The target is phosphinothricin acetyltransferase from Phycisphaerae, possibly a single domain of it.

Target sequence: MRIRLMQREDCGPVADVLNHAISTGIAHFGTVMTNEDEVRADWEATRAVYPWLVAGSDDDSFIGFAKASAWKSRKAYAWTVESGIYLVEGAQGKGVGSALYESLFTALRAQGYRVVLAGVSVPNPASERLHETLGMRRVGDIAPAGYKHGQWVDVRIYQKLLSPCDGTDIPMPIRDVQSTWDELEAKKQVNT

Starting binder, a 63-residue minibinder: MTEEELELIREILEDYLDPMMYQLRYGNLSDEEYREIKKELNKYEKIYGKYRLILDKRFYANQ

A model of the two together, with the target as the first chain:
Amino acid sequence: MRIRLMQREDCGPVADVLNHAISTGIAHFGTVMTNEDEVRADWEATRAVYPWLVAGSDDDSFIGFAKASAWKSRKAYAWTVESGIYLVEGAQGKGVGSALYESLFTALRAQGYRVVLAGVSVPNPASERLHETLGMRRVGDIAPAGYKHGQWVDVRIYQKLLSPCDGTDIPMPIRDVQSTWDELEAKKQVNT
Amino acid sequence: MTEEELELIREILEDYLDPMMYQLRYGNLSDEEYREIKKELNKYEKIYGKYRLILDKRFYANQ
Repeated sequence: MRIRLMQREDCGPVADVLNHAISTGIAHFGTVMTNEDEVRADWEATRAVYPWLVAGSDDDSFIGFAKASAWKSRKAYAWTVESGIYLVEGAQGKGVGSALYESLFTALRAQGYRVVLAGVSVPNPASERLHETLGMRRVGDIAPAGYKHGQWVDVRIYQKLLSPCDGTDIPMPIRDVQSTWDELEAKKQVNT
Repeated sequence: MTEEELELIREILEDYLDPMMYQLRYGNLSDEEYREIKKELNKYEKIYGKYRLILDKRFYANQ
């Protein structure tokens, strides 16, 4: 399994996995089916600042993706992101979600982000276990949060502190995705 | 462009983006309204991202 930055060719598979979540479950609150061009527009709009990571199998088959996005637009929130993670059907329980999120957190931390928030529609035991196993803290439930597929849906909010945030710690400006990723990849290739 | 001018532009972009993000998350939108607001958000979010990286480069160049 390899984890890499999303590329244009991934927009189709990403749209497919999002549409599966939209149409079949409560894991995604969007009710509007998407397509490759809309995914590409979203990715192009955000990829310089927010990482989009793809997991591929050993034969480069798409098995899932994770991304970050803005939580809120104001400067005070600039170091907080929302995360999202989606796997193809049948990829659950194989460590893919953990590997994607660990890579995402490493990239986000290296960029200078401090806080990750993830909303999980509950019940979703696989997603709940994933977030908790990664050391994310449950900070609250919005119950109910929405209505989809004929039922009221609760959302559980998880938080990851990527680095300590105390009252005297001044956060650095956010670094771009590509240069940060290139530095992290260069570190992996160094033999000492 | 001065740091003061850059901060003013940032505030304008944030003031424009914030209501759109609120509407997409909490608004009672038709599918078409959602798509139209999302297209507008993507345009300005791209500009805002470029802007943030300009400030980043200025900060790190002065380290």

Every structure here is predicted, and every binding outcome is computed from those structures rather than measured.

## Step 1: position 52

Is R52P expected to increase the binder's affinity for the target? Result: no, a decrease is expected.

In the starting design, our first template, Arg52 of the binder's second helix hydrogen-bonds to the target's Tyr50 and to the backbone of Ala78. Proline can donate neither bond and tends to kink a helix. Either effect could explain why the variant has no reliable pose.

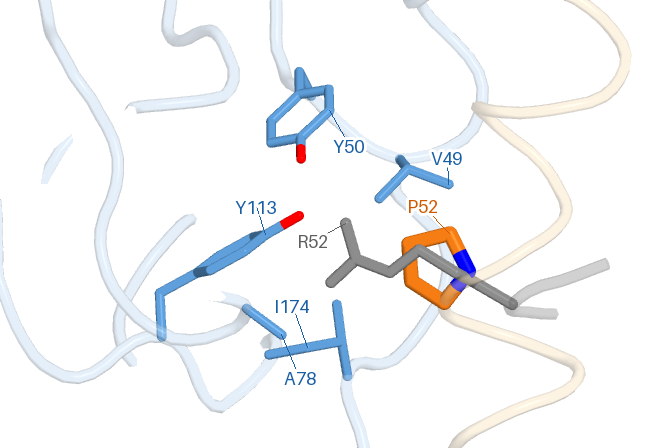
R52P near the target's Tyr50 and Ala78, with the old side chain gray, the new one orange and target residues blue. In every panel, a dashed line is a polar contact in that particular model; the text goes by what most predictions agree on, which may be fewer bonds.

## Step 2: position 53

Assume L53H is introduced. Is binding predicted to drop? Result: yes, it is predicted to drop.

The binder's Leu53, also on the second helix, rests against the target's Val49 and Asp176. With histidine, the complex becomes uncertain. A polar ring is probably a poorer partner for valine than leucine's branched hydrocarbon. The template stays.

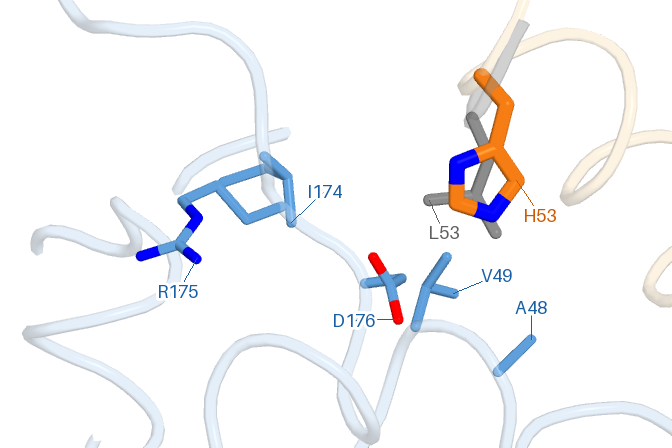
L53H beside the target's Val49 and Asp176.

## Step 3: positions 14 and 35

Good or bad for predicted binding: E14V with R35Y? Result: bad.

Glu14, on the binder's first helix, lies against the target's Ser73 and Arg74. Arg35, on the second, forms a salt bridge with the target's Glu38 and a hydrogen bond to the Met33 backbone. Both swaps remove a charge that complements its surroundings, but with no dependable pose we cannot divide the blame. Neither is kept.

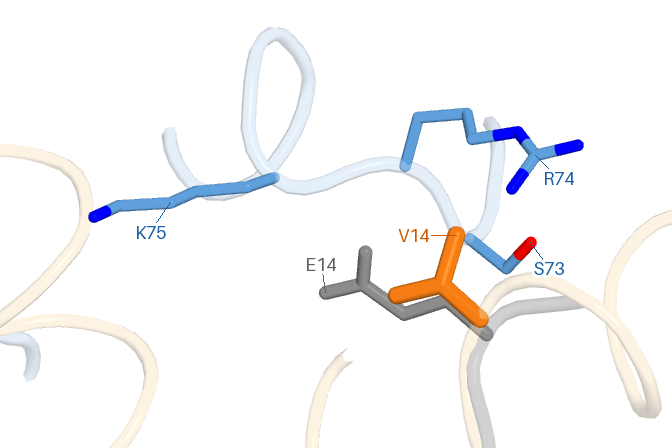
E14V, laid onto the template's pose, near the target's Ser73, Arg74 and Lys75.

## Step 4: position 31

Does predicted binding rise after D31Y? Result: no, it falls.

The binder's Asp31 touches the target's Val32 from the start of the second helix. A ring might seem a good partner for valine, yet the variant cannot be placed with confidence. The old contact does not explain the loss, and aspartate stays.

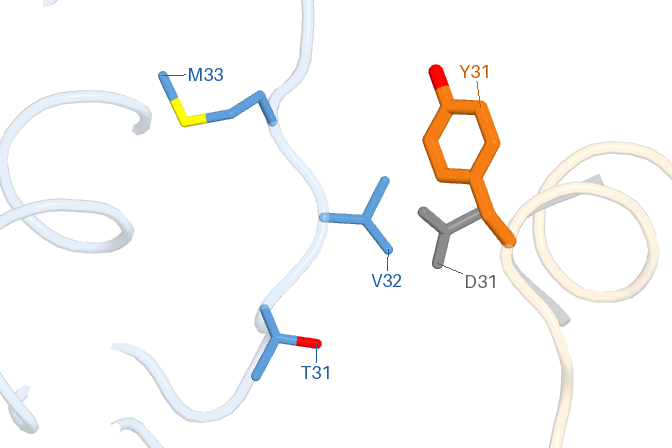
D31Y beside the target's Thr31, Val32 and Met33.

## Step 5: positions 14 and 46

Would E14W with K46Y disrupt binding? Result: no, predicted binding looks about the same.

These swaps put aromatic rings in place of Glu14, by the target's Ser73 and Arg74, and Lys46, which leans on the target's Ala45 from the second helix. The pose is uncertain, so we cannot tell whether both are harmless or one offsets the other. We keep the template.

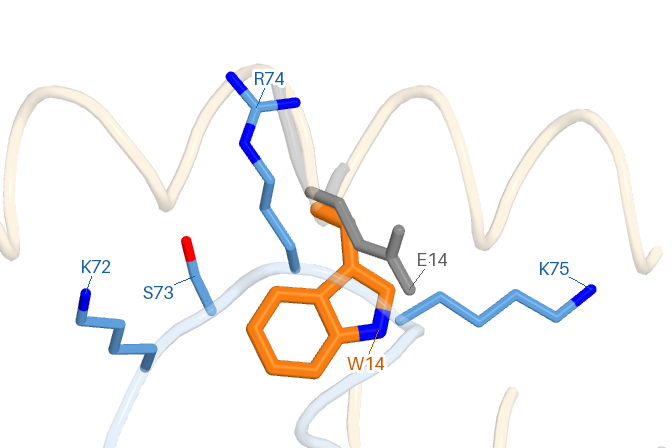
E14W by the target's loop from Lys72 to Lys75.

## Step 6: positions 14 and 53

Are E14R and L53Q together expected to increase affinity? Result: no, a decrease is expected.

Arginine at binder position 14 brings positive charge toward the target's Arg74 and Lys75. Glutamine at 53 puts a polar amide where leucine meets the target's Val49. Either could hurt, and no trustworthy pose emerges to tell them apart. Both are dropped.

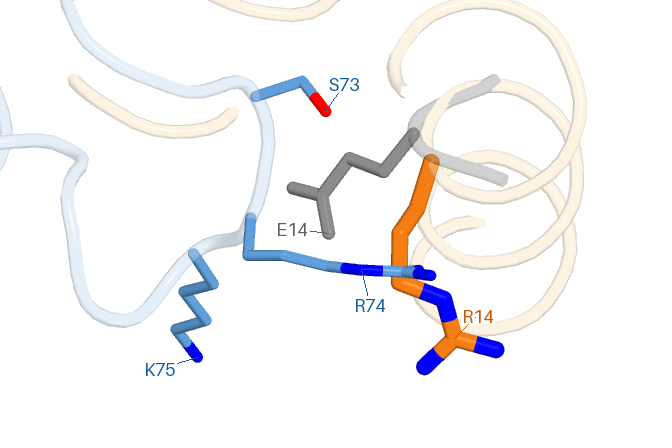
E14R, overlaid on the template's pose, with the target's Ser73, Arg74 and Lys75.

## Step 7: positions 46 and 48

Suppose we make K46Q and Y48S. Is binding predicted to drop? Result: no, it is predicted to stay roughly level.

Gln46 touches the target's Ala45 just as lysine does. Ser48 gives up tyrosine's hydrogen bond to the target's Ser73 backbone and finds no lasting partner, while the binder's Arg10 leaves Lys75. Those contacts appear dispensable, but nothing is gained, so the template stands.

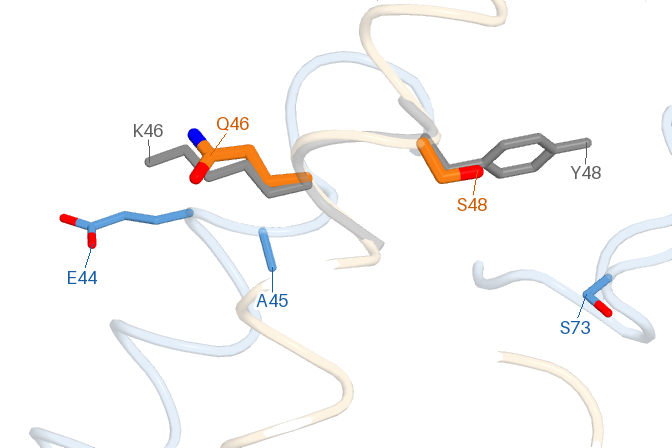
K46Q and Y48S with the target's Glu44, Ala45 and Ser73.

## Step 8: position 56

Is D56Y good or bad for predicted binding? Result: good, by a large margin.

Asp56, late in the second helix, sits against the target's Pro173 and Ile174. Tyrosine keeps both contacts and reaches Arg175, although the binder's Tyr60 loses touch with Met172. A broad ring probably covers this largely nonpolar loop better than a small carboxylate that prefers water. This variant becomes the template.

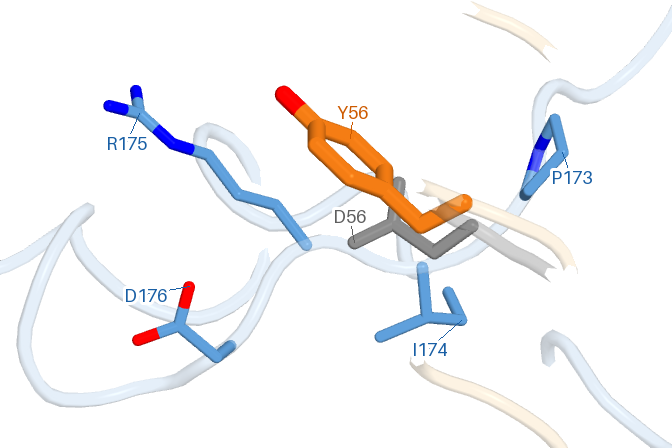
D56Y against the target's Pro173, Ile174 and Arg175.

## Step 9: positions 14 and 53

Does predicted binding rise after E14Q and L53Y? Result: no, it falls steeply.

In the current template, Glu14 lies along the target's Ser73, Arg74 and Lys75 and hydrogen-bonds to the Lys75 backbone. Glutamine keeps the shape but loses the charge, while tyrosine may be too bulky for Leu53's place by Val49 and Asp176. The pose is too uncertain to test either idea, and neither swap stays.

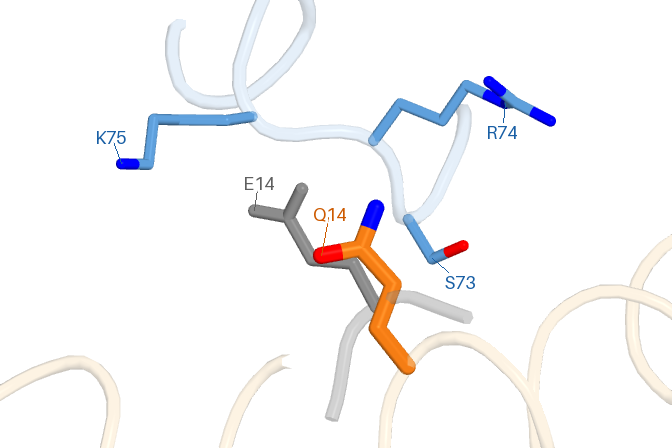
E14Q near the target's Ser73, Arg74 and Lys75.

## Step 10: position 18

Would D18F disrupt binding? Result: yes, a severe disruption is predicted.

Asp18, a turn beyond Glu14 on the first helix, hydrogen-bonds to the target's Ser73 and forms a salt bridge with Arg74. Phenylalanine can do neither, and the variant has no convincing pose. This polar site seems to call for an acidic hydrogen-bond acceptor. The template is unchanged.

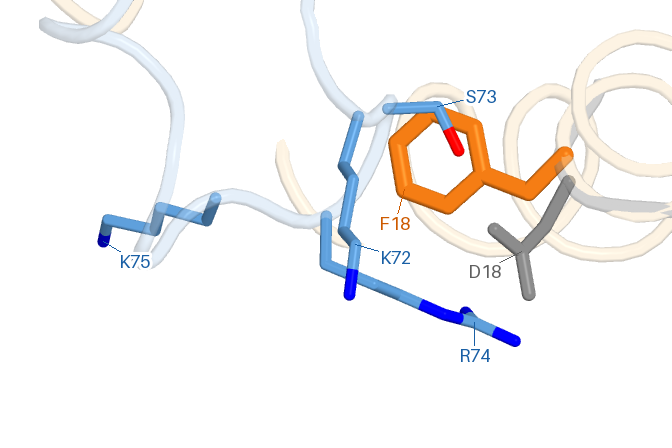
D18F, superimposed on the template's pose, by the target's Ser73 and Arg74.

## Step 11: position 59

Is F59W expected to increase affinity? Result: yes, an increase is expected.

Near the binder's C-terminus, tryptophan covers the same target residues as phenylalanine, Met172 and Pro173, and its larger ring plausibly buries more of them. The binder's Tyr56 now reaches Met172 too, and its Arg25 gains a hydrogen bond to the target's Ala70 backbone. F59W joins the template.

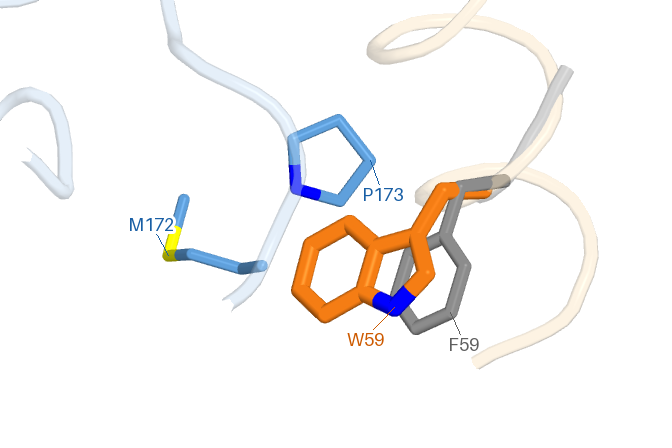
F59W against the target's Met172 and Pro173.

## Step 12: position 14

Assume we introduce E14L alone. Is binding predicted to drop? Result: yes, and sharply.

Leucine cannot reproduce Glu14's hydrogen bond to the target's Lys75 backbone or offer negative charge to that basic loop, and the binder's placement becomes unreliable. This isolates position 14: glutamate appears to suit it far better than leucine. The level outcome with tryptophan in step 5, however, warns against calling the charge indispensable. Glu14 stays.

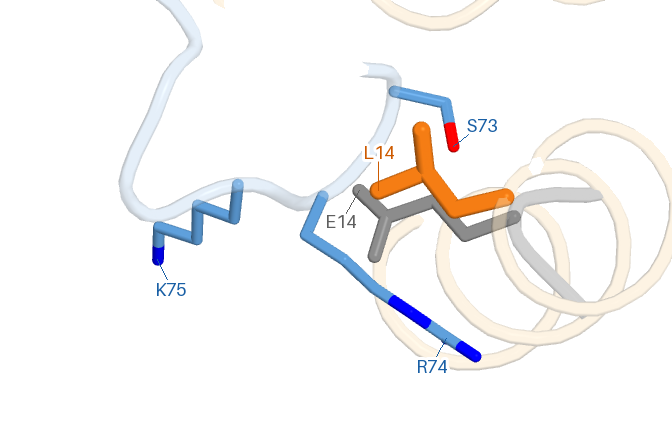
E14L, laid over the template's pose, with the target's Ser73, Arg74 and Lys75.

## Step 13: positions 14 and 18

Good or bad for predicted binding: E14L with D18E? Result: very bad.

The second swap lengthens the acid facing the target's Ser73 and Arg74, but again no credible pose appears. Since E14L alone is enough for a large loss, we learn only that Glu18 does not rescue it. The pair is discarded.

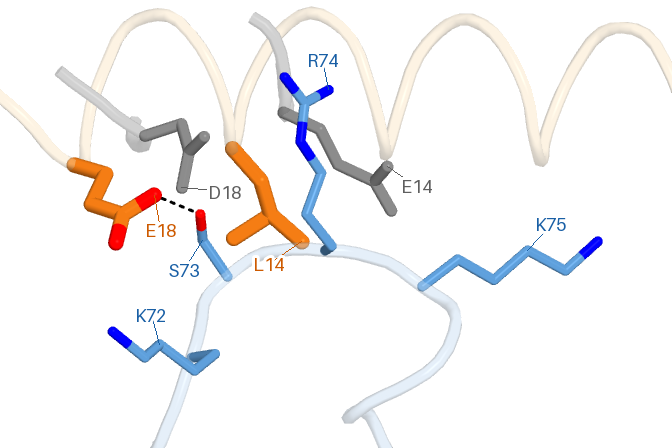
E14L and D18E along the target's loop from Lys72 to Lys75.

## Step 14: positions 25 and 55

Does predicted binding rise after R25D and L55S? Result: no, it falls a long way.

Arg25, on the first helix, hydrogen-bonds to the backbone of the target's Ala70 and Trp71, rests on Trp71 and forms a salt bridge with Glu82. Aspartate is shorter and would repel Glu82. Leu55 only grazes the target's Pro173, so R25D is the likelier cause, though the swaps are not separated and the pose is uncertain. Neither is kept.

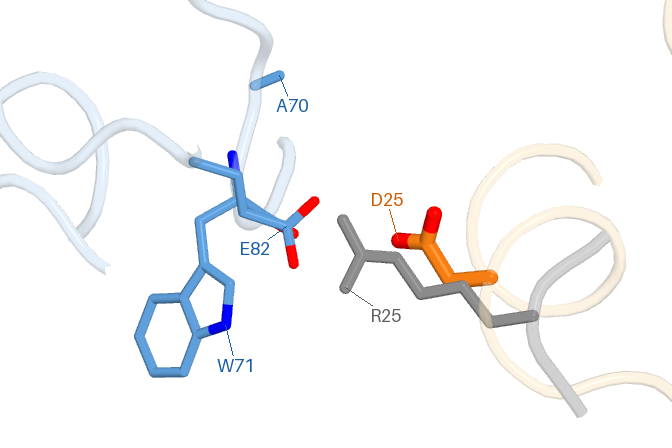
R25D, overlaid on the template's pose, near the target's Ala70, Trp71 and Glu82.

## Step 15: positions 10 and 18

Would R10L with D18E disrupt binding? Result: no, binding is predicted to improve.

Leu10 gives up arginine's contact with the target's Lys75, which may relieve repulsion between like charges. Glu18 loses aspartate's salt bridge but still touches Arg74, keeps the hydrogen bond to Ser73 and adds backbone-mediated bonds to that serine. The binder's Glu14 shifts too, leaving Arg74 and its bond to Lys75 while bonding to Ser73 through its own backbone. Either swap could be responsible, and both enter the template.

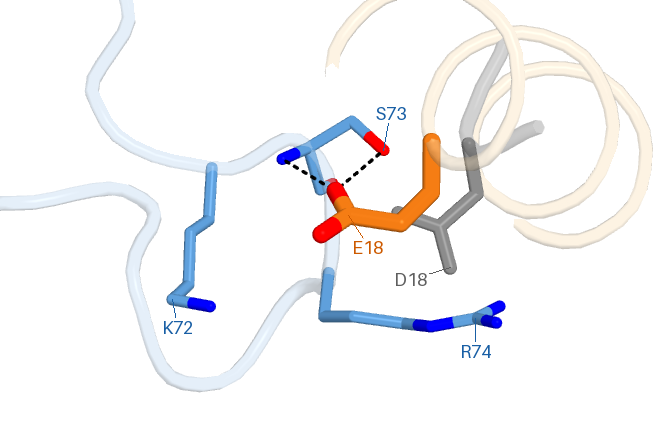
D18E with the target's Lys72, Ser73 and Arg74.

## Step 16: positions 46 and 55

Are K46Y and L55Q together expected to increase affinity? Result: yes, an increase is expected.

Tyr46 takes over lysine's contact with the target's Ala45, and Gln55 takes over the contact leucine now makes with Pro173. The ring may cover alanine more fully, and glutamine may suit a partly exposed edge, but the unchanged partners do not explain the gain or say which swap supplies it. Both are carried forward.

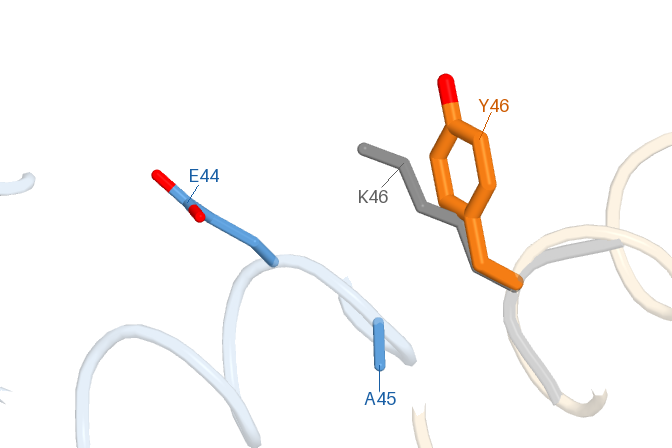
K46Y beside the target's Glu44 and Ala45.

## Step 17: positions 18 and 31

Suppose we introduce E18K and D31N. Is binding predicted to drop? Result: yes, a large drop is predicted.

Lys18 loses glutamate's hydrogen bonds to the target's Ser73 and places positive charge near Arg74. The binder's Asp15 also loses its salt bridge to that arginine. Asn31 still touches the target's Val32, so the charge reversal is the more probable cause, though it is not tested alone. The template stays.

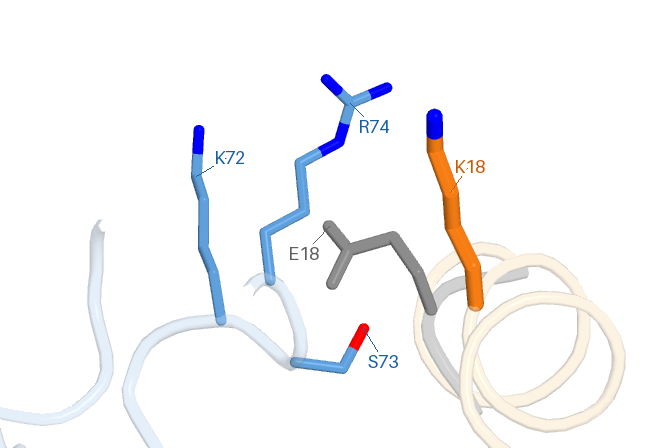
E18K near the target's Lys72, Ser73 and Arg74.

## What does this target want?

The best design is the template from step 16, carrying R10L, D18E, K46Y, L55Q, D56Y and F59W. It is predicted to bind far better than the starting design, with a confidently modelled interface.

Final sequence: MTEEELELILEILEDYLEPMMYQLRYGNLSDEEYREIKKELNKYEYIYGKYRLIQYKRWYANQ

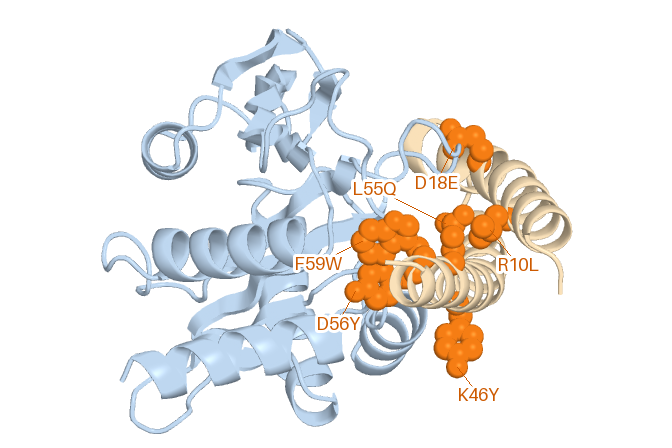
The final complex, with the target pale blue, the binder pale orange and the side chains that differ from the start as orange spheres.

At the target's basic loop, Lys72 to Lys75, the predictions favor an acidic face on the binder's first helix. Glu14 and Glu18 engage Ser73, while Asp15 pairs with Arg74 and Glu7 with Lys75. Further along that helix, they favor a long, positive side chain, Arg25, to reach the target's Glu82 and the backbone of Ala70 and Trp71.

On the second helix, the predictions favor large aromatics, Tyr56 and Trp59, over the target's stretch from Met172 to Arg175. These are the gains traceable to single swaps. They also favor keeping Arg52 for its hydrogen bonds to the target's Tyr50 and Ala78, and the aliphatic Leu53 against Val49. The binder's Arg35 and Lys38 complement the target's Glu38 and Asp42, though neither is tested alone. Positions 46 and 55 appear more tolerant, and the best design has tyrosine and glutamine there.

The predictions disfavor positive charge facing the target's Arg74 and acid facing its Glu82, although those swaps come only in pairs. In the binder, they also argue against leucine at 14, phenylalanine at 18, tyrosine at 31, proline at 52 and histidine at 53.